Designing a minibinder against a Rhodococcus MarR family regulator

The target is a MarR family transcriptional regulator from Rhodococcus.

Target sequence: MVQADRDDAVMVDTLAVDRAAALVRAAVRGALTGSDLTLDQWRVVDHLASVEEATMSAISAVTLIPGPSLTRTVDRLVDAALAYRTLDSYDRRRMMVRLSARGIARHRALAPAVTAALADAFAPLAPAELRELGTLLEKLTTR

Starting binder sequence: EEMTFEEDLREFERAYRQGLKNARARLRRRGIEGEGADRIIAIYHRAARKELRKEIEHHARRAR

Predicted starting complex, target first:
């Protein structure tokens, strides 16, 4: 049995991953100050801006927001006229969610602040290291 | 409509000002100054110009 060895997976443990995720969440939350969007609302809006529409289950899987909480989050976005629900024309049991024109505009208005906050959060990494981190995270999370 | 476009631009302007304020506050809290801070602020401005251009192009297409 080997105690914490720098050559093993022990160099990247769950606490290190948790701290990195917390860093990202804090950066985004700070960028949203004064915007009336919560972090969960931003996550949904940001995803829909990239894919145009998605089922509730697809949104839940990507954003990691559990179903009941996601329903409330989308309800809030709909109430604010930032998103709307529609039925899939081919499968009427599927609920699709899309950003409204106002939702797209809101995303555009806030995205620069999020971009800058993340750049600041990752500033200790050289540009090449940041690109490599992105590649490694995609490799790790895509199956 | 046209009022929606103007409302969206006002909303963008408000968000731009708030975002700049937040970025500067974050840099102050982290003790980041000088060239490092300037680089982050430049990233913010470039991202904002990109997004504003998209908004303008979107509305220009609808007006044609």
């Amino acid at each position: 049995m080997v105690q914490a060895d720098r050559d093993d997976a022990v160099m990247v443990d769950t606490l290190a991953v948790d701290r990195a995720a917390a860093l990202v969440r804090a950066a985004v939350r700070g960028a949203l100050t004064g915007s009336d969007l919560t972090l969960d609302q931003w996550r949904v809006v940001d995803h829909l801006a990239s894919v145009e529409e998605a089922t509730m289950s697809a949104i839940s899987a990507v954003t990691l927001i559990p179903g009941p909480s996601l329903t409330r989050t989308v309800d809030r976005l709909v109430d604010a006229a930032l998103a709307y629900r529609t039925l899939d024309s081919y499968d009427r049991r599927r609920m699709m969610v899309r950003l409204s024109a106002r939702g797209i505009a809101r995303h555009r208005a806030l995205a620069p602040a999020v971009t800058a906050a993340l750049a600041d959060a990752f500033a200790p990494l050289a540009p090449a290291e940041l690109r490599e981190l992105g590649t490694l995270l995609e490799k790790l999370t895509t199956r | 409509e046209e009022m929606t476009f103007e409302e969206d631009l006002r909303e963008f302007e408000r968000a731009y000002r708030q975002g700049l304020k937040n970025a500067r506050a974050r840099l102050r809290r982290r003790g980041i100054e000088g060239e490092g801070a300037d680089r982050i602020i430049a990233i913010y401005h470039r991202a904002a110009r990109k997004e504003l251009r998209k908004e303008i192009e979107h509305h220009a297409r609808r007006a044609r």

All structures and effects on binding described here are computed predictions, not measurements.

The first variant makes the replacement R30G in the binder's first helix, where Arg30 forms a salt bridge with target Asp120. The calculations indicate that R30G strongly disfavors complex formation, so the starting design stays. The variant cannot be placed on the target with confidence. Glycine removes the positive charge and also tends to destabilize helices, and either effect could contribute.

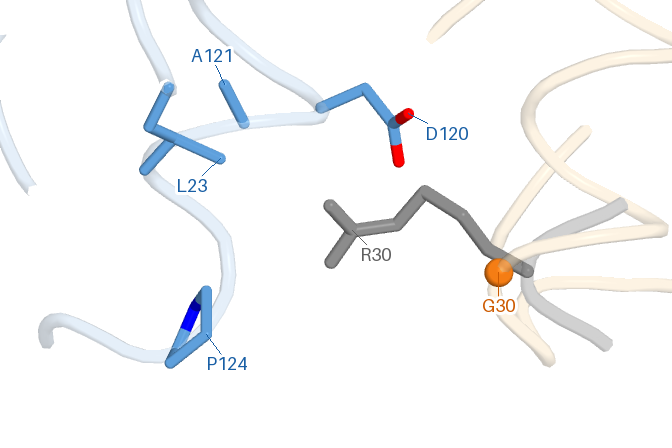
R30G laid onto the earlier pose near target Asp120 and Ala121, with the old side chain gray, the new one orange and target residues blue. Throughout, dashed lines are the polar contacts of just the one model drawn; some don't hold up in repeat predictions, and the text doesn't count them.

Next is R26N/I32T. Binder Arg26, in the first helix, rests on target Ala27 and pairs with target Asp120, which the binder's loop residue Ile32 only grazes. For this variant, predicted binding improves, and it becomes the best design so far. Asn26 keeps only glancing contacts, while Thr32 hydrogen bonds to Asp120. A small hydroxyl group may suit that carboxylate better than a hydrocarbon does, although the two replacements are not tested separately.

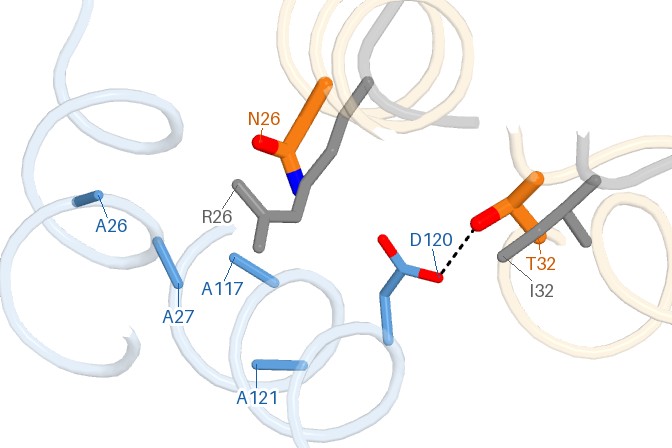
R26N/I32T with target Ala27, Ala117 and Asp120.

R29F/E51V changes binder Arg29, which has no stable target contact, and Glu51, which lies on the second helix against target Arg108 and Pro112. The interaction is expected to be disfavored, and the pair is dropped. Phe29 makes no lasting contact either, and Val51 touches the same two residues, while contacts shift near the binder's N-terminus. Losing a negative charge beside Arg108 is one plausible cost, and exposing a phenylalanine is another.

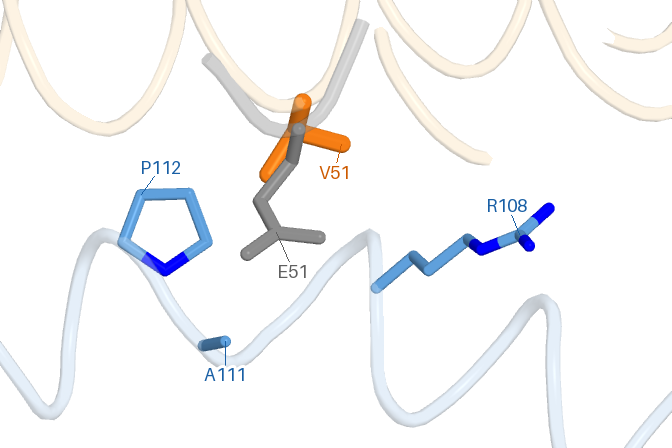
E51V with target Arg108, Ala111 and Pro112.

L27A shortens a leucine in the binder's first helix that only brushes target Asp120. In this variant the modelled interaction is weakened, so Leu27 stays. Alanine brushes Asp120 too, and the contacts do not explain the loss. The larger side chain may help support the binder's own fold.

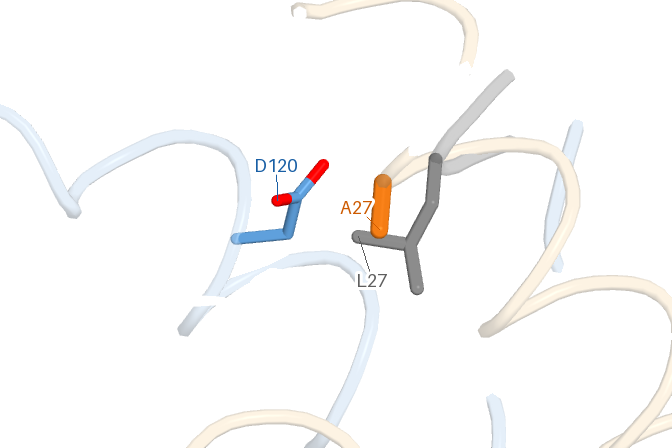
L27A with target Asp120.

L27A/E51I combines that same shortening with a replacement of binder Glu51, the neighbor of target Arg108 and Pro112. It is predicted to be a far poorer binder than the best design so far and is discarded. No reliable bound arrangement emerges. Since L27A alone costs less, E51I appears to add harm in this background, perhaps by removing the acid near Arg108.

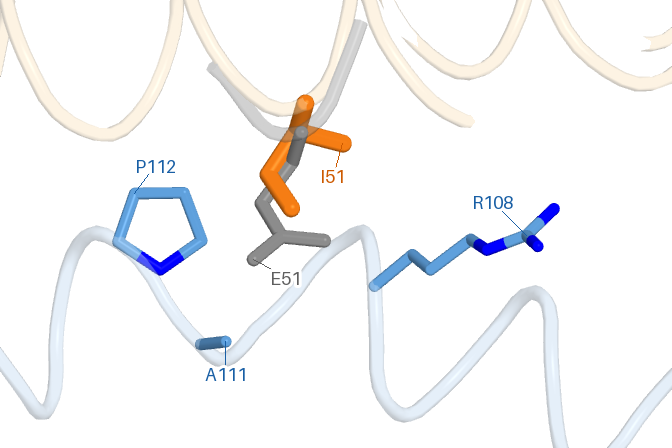
E51I with target Arg108, Ala111 and Pro112.

L27K/R30M alters two binder residues facing target Asp120: Leu27, in light contact, and Arg30, in a salt bridge. The calculations indicate that complex formation is strongly disfavored, and neither replacement is kept. The complex is too uncertain to read contacts from. Methionine cannot form the salt bridge, and a lysine at position 27 apparently does not compensate, or does damage of its own.

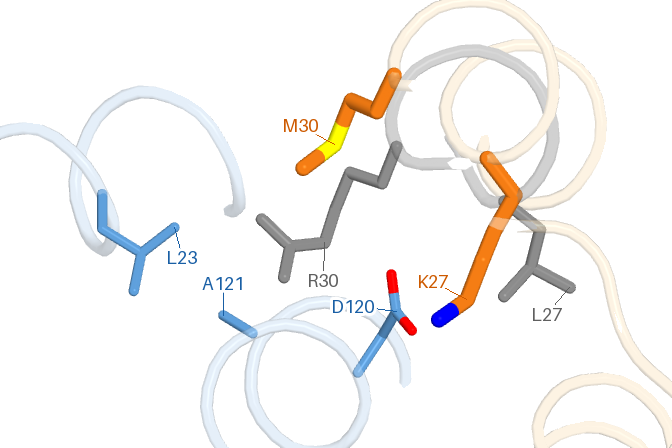
L27K/R30M laid onto the earlier pose, with target Leu23, Asp120 and Ala121.

H58D sits toward the end of the binder's second helix, where His58 just reaches target Arg108. Computed binding improves, and Asp58 is carried forward. The aspartate forms a salt bridge with Arg108. This is a single replacement, so the credit is clear, and the likely reason is that a mostly neutral side chain gives way to a complementary charge.

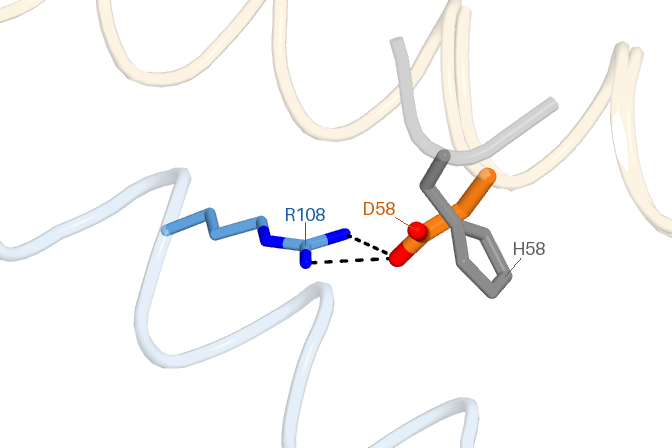
H58D with target Arg108.

R30K/E55N changes two salt bridge partners. Binder Arg30 pairs with target Asp120, and binder Glu55 pairs with target Arg108 while touching Ala105. The interaction is expected to be essentially unaffected, and the best design so far stays. Lys30 keeps its salt bridge and Asn55 hydrogen bonds to Arg108, while the hydrogen bond to Asp120 passes from binder Thr32 to Asn26. This suggests that positive charge is what matters at position 30, and that the acid at 55 is dispensable with Asp58 present.

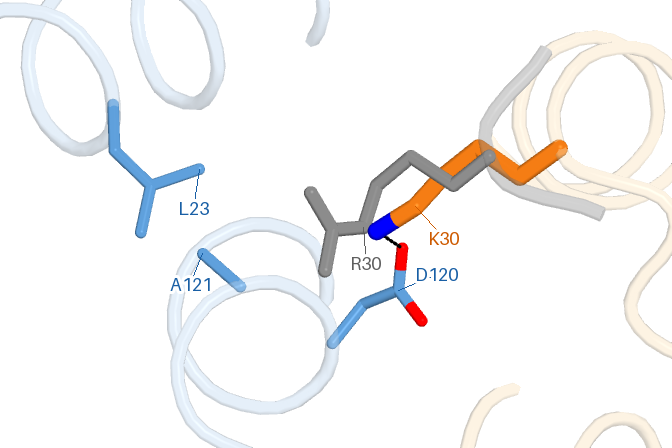
R30K with target Leu23, Asp120 and Ala121.

R49E reverses a charge on the binder's second helix, at a residue with no regular target partner. The modelled interaction is preserved at about the same level, and the replacement is not adopted. Glu49 also stays clear of the target, which probably explains the tolerance. A salt bridge appears between binder Glu11 and target Arg106 without an overall benefit.

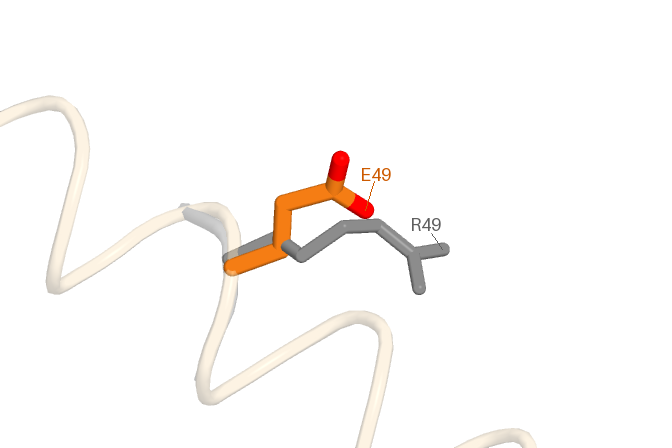
R49E, with no target residue near enough to draw.

E11S/G19T changes two residues in the binder's first helix, Glu11 and Gly19, which skim target Arg102 and Ala113 respectively. Predicted binding deteriorates, so both stay as they are. Ser11 has no persistent contact, and Thr19 meets target Leu110. Meanwhile binder Ala15 loses target Ala109, and binder Asn22 loses contacts with target Ala31 and Thr33. Added bulk at position 19 may nudge the helix away, though the serine could share the blame.

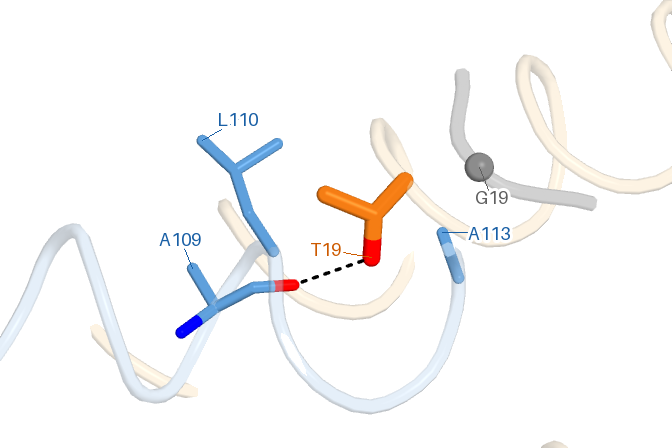
G19T with target Ala109, Leu110 and Ala113.

I43L/Y44F lies in the binder's second helix, where Ile43 touches target Ala119 and Tyr44 covers target Pro112, Ala113 and Ala116. The interaction is expected to be favored, and both replacements are kept. Leu43 shifts to target Thr115, Phe44 covers the same patch as the tyrosine, and binder Glu11 pairs with target Arg106. A surface of proline and alanines offers a hydroxyl little, so phenylalanine plausibly fits better, but the leucine may contribute too.

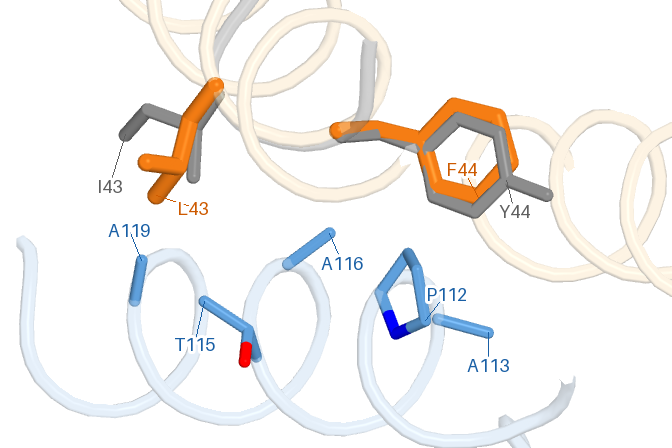
I43L/Y44F with target Pro112, Ala113, Thr115, Ala116 and Ala119.

L27M/G36Q replaces binder Leu27, now resting against target Asp120, and Gly36, early in the second helix with no settled contact. The computed interaction is strengthened, making this the best design so far. Met27 stays against Asp120, and Gln36 reaches target Ala123. Farther away, binder Glu7 and Asp8 gain salt bridges with target Arg102. Extending the interface while keeping bulk at position 27 may explain the gain, though neither replacement is isolated.

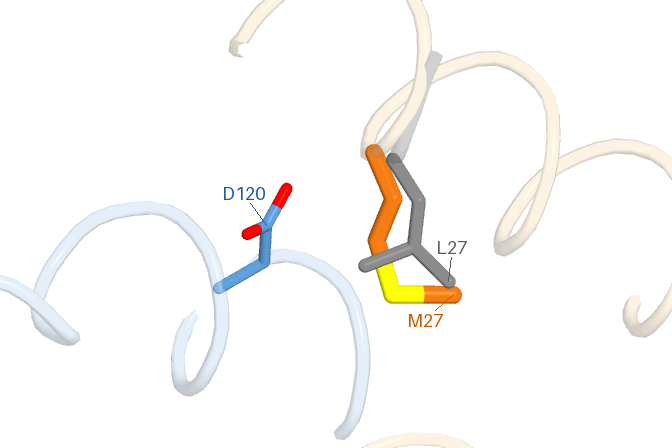
L27M with target Asp120.

F44Y/E51Q restores the hydroxyl on the binder ring covering target Pro112, Ala113 and Ala116, and neutralizes binder Glu51 beside target Arg108 and Pro112. It is predicted to be a poorer binder than the best design so far and is set aside. Both new residues keep those neighbors, but the salt bridges to target Arg102 disappear. The result fits a preference for a nonpolar ring at 44, an acid at 51, or both.

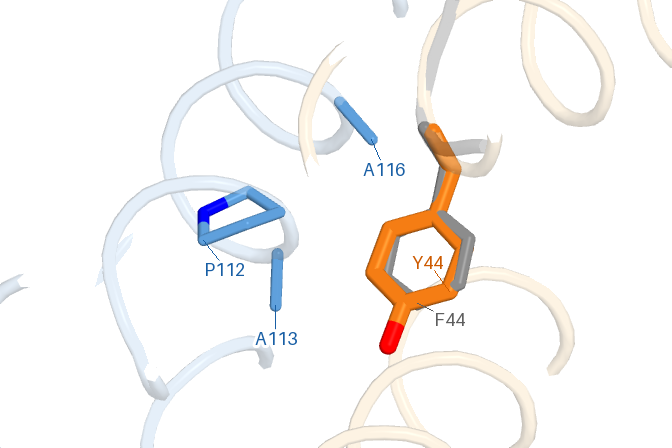
F44Y with target Pro112, Ala113 and Ala116.

N22Q/Q36D lengthens binder Asn22, which hydrogen bonds to the target backbone at Gly30, Ala31 and Thr33, and replaces binder Gln36, which leans on target Ala123. The calculations indicate that this disfavors complex formation, so it is not kept. Gln22 touches Thr33 without those hydrogen bonds, and Asp36 hardly reaches Ala123. Length probably matters at both sites, since backbone hydrogen bonds need a precisely placed amide and aspartate has less reach than glutamine.

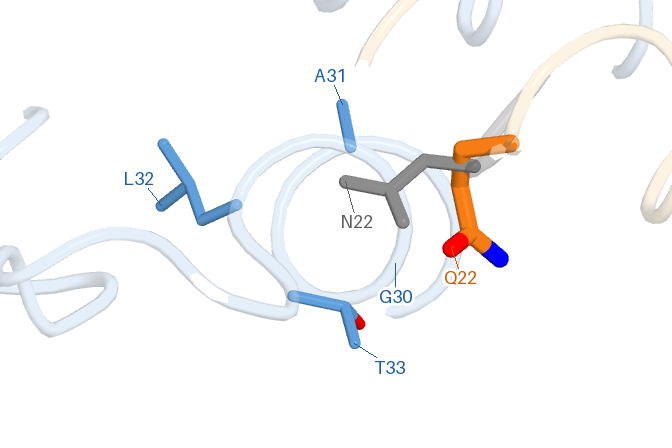
N22Q with target Gly30, Ala31, Leu32 and Thr33.

A23V/E55I enlarges binder Ala23, in faint contact with target Ala116, and replaces binder Glu55, the partner of target Ala105 and Arg108. Modelled binding improves, and both replacements go forward. Val23 settles against target Ala113 and Ala116, whereas Ile55 only grazes Arg108, and the salt bridges to target Arg102 are lost. Better filling of the alanine patch may outweigh the lost charge pairs, although the valine's share cannot be separated out.

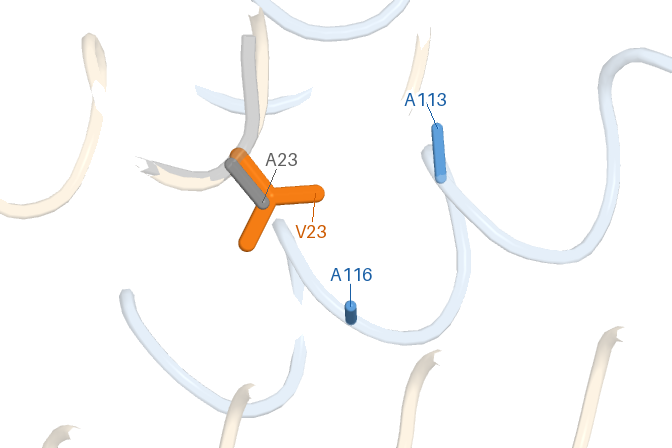
A23V with target Ala113 and Ala116.

I40F puts a ring in the binder's second helix where Ile40 sits against target Ala116, Ala119 and Asp120. The interaction is expected to be disfavored, so Ile40 stays. Phe40 trades Ala116 for target Ala123, while binder Gln36 loses Ala123 and binder Phe44 loses Ala116. The ring seems too bulky to fit without disturbing its neighbors.

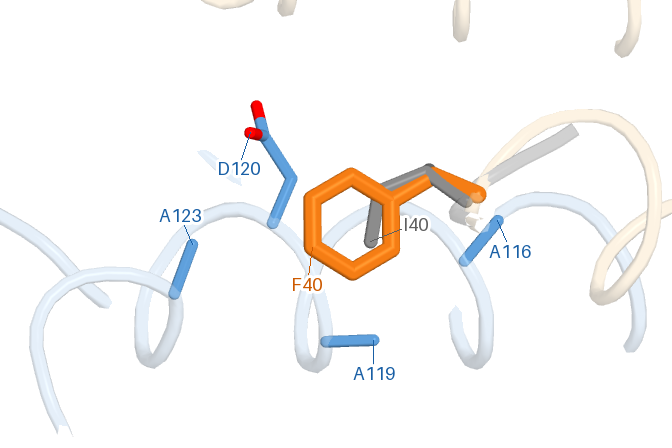
I40F with target Ala116, Ala119, Asp120 and Ala123.

Q18A/A48L trims binder Gln18, which lightly meets target Thr33, and enlarges binder Ala48, which lies on target Pro112. The predicted interaction is weakened, and the pair is dropped. Ala18 has no stable contact and Leu48 still touches Pro112, so the contacts say little about why. Leucine may crowd a spot where the two helices come close.

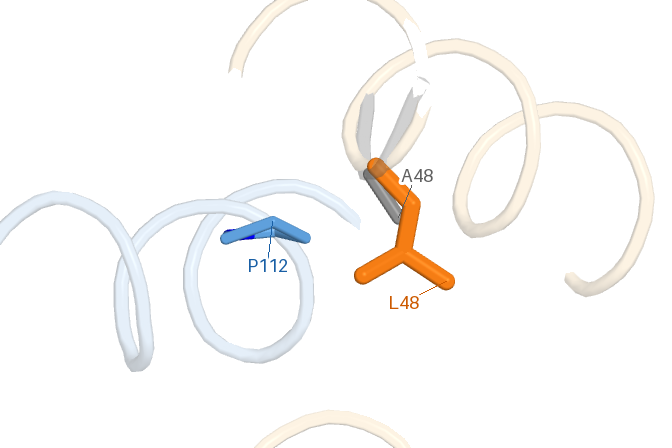
A48L with target Pro112.

E1M/I40M changes the binder's terminal Glu1, which skims target Ala101, and its Ile40, seated on target Ala116, Ala119 and Asp120. This is predicted to be a poorer binder than the best design so far and is not adopted. Met1 makes only marginal contacts and Met40 loses Ala116, while binder Met27 and Leu43 come off target Asp120 and Thr115 respectively. Together with I40F, this suggests that the compact, branched isoleucine suits the site.

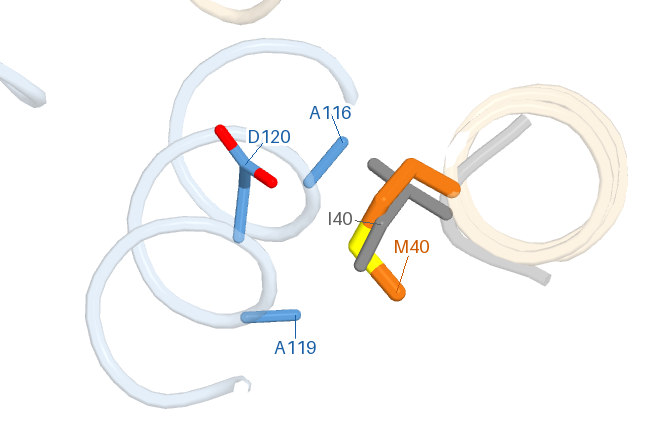
I40M with target Ala116, Ala119 and Asp120.

The best design overall carries R26N/I32T, H58D, I43L/Y44F, L27M/G36Q and A23V/E55I. It is predicted to bind far better than the starting design, and its interface is modelled with confidence.

Final binder sequence: EEMTFEEDLREFERAYRQGLKNVRANMRRRGTEGEQADRIIALFHRAARKELRKIIEDHARRAR

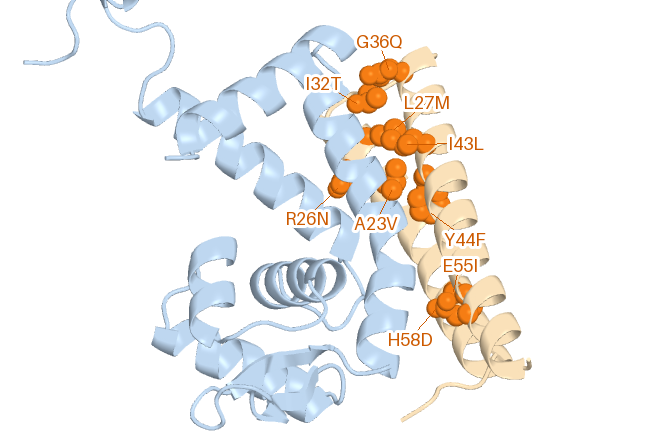
The final complex, with the target pale blue, the binder pale orange and side chains that differ from the start as orange spheres.

The predictions favor a binder that covers the target's Pro112, Ala113, Thr115, Ala116 and Ala119 with closely fitted nonpolar side chains. Here those are binder Val23, Ile40, Leu43 and Phe44, with small alanines at 47 and 48. On either side they favor complementary polar groups. Target Asp120 takes a positive residue at binder position 30, a hydrogen bond from binder Thr32 and a sizable nonpolar neighbor at 27. Target Arg108 takes binder Asp58, probably helped by Glu51, while position 55 can then do without its charge. At the edges, binder Asn22 and Gln36 hydrogen bond to the target backbone.

The single replacements argue against glycine at binder position 30, alanine at 27 and phenylalanine at 40. With less certainty, because they come from paired replacements, the predictions also discourage removing the acid at 51, lengthening Asn22, using methionine at 30 or 40 or tyrosine at 44, and adding bulk at 19 or 48.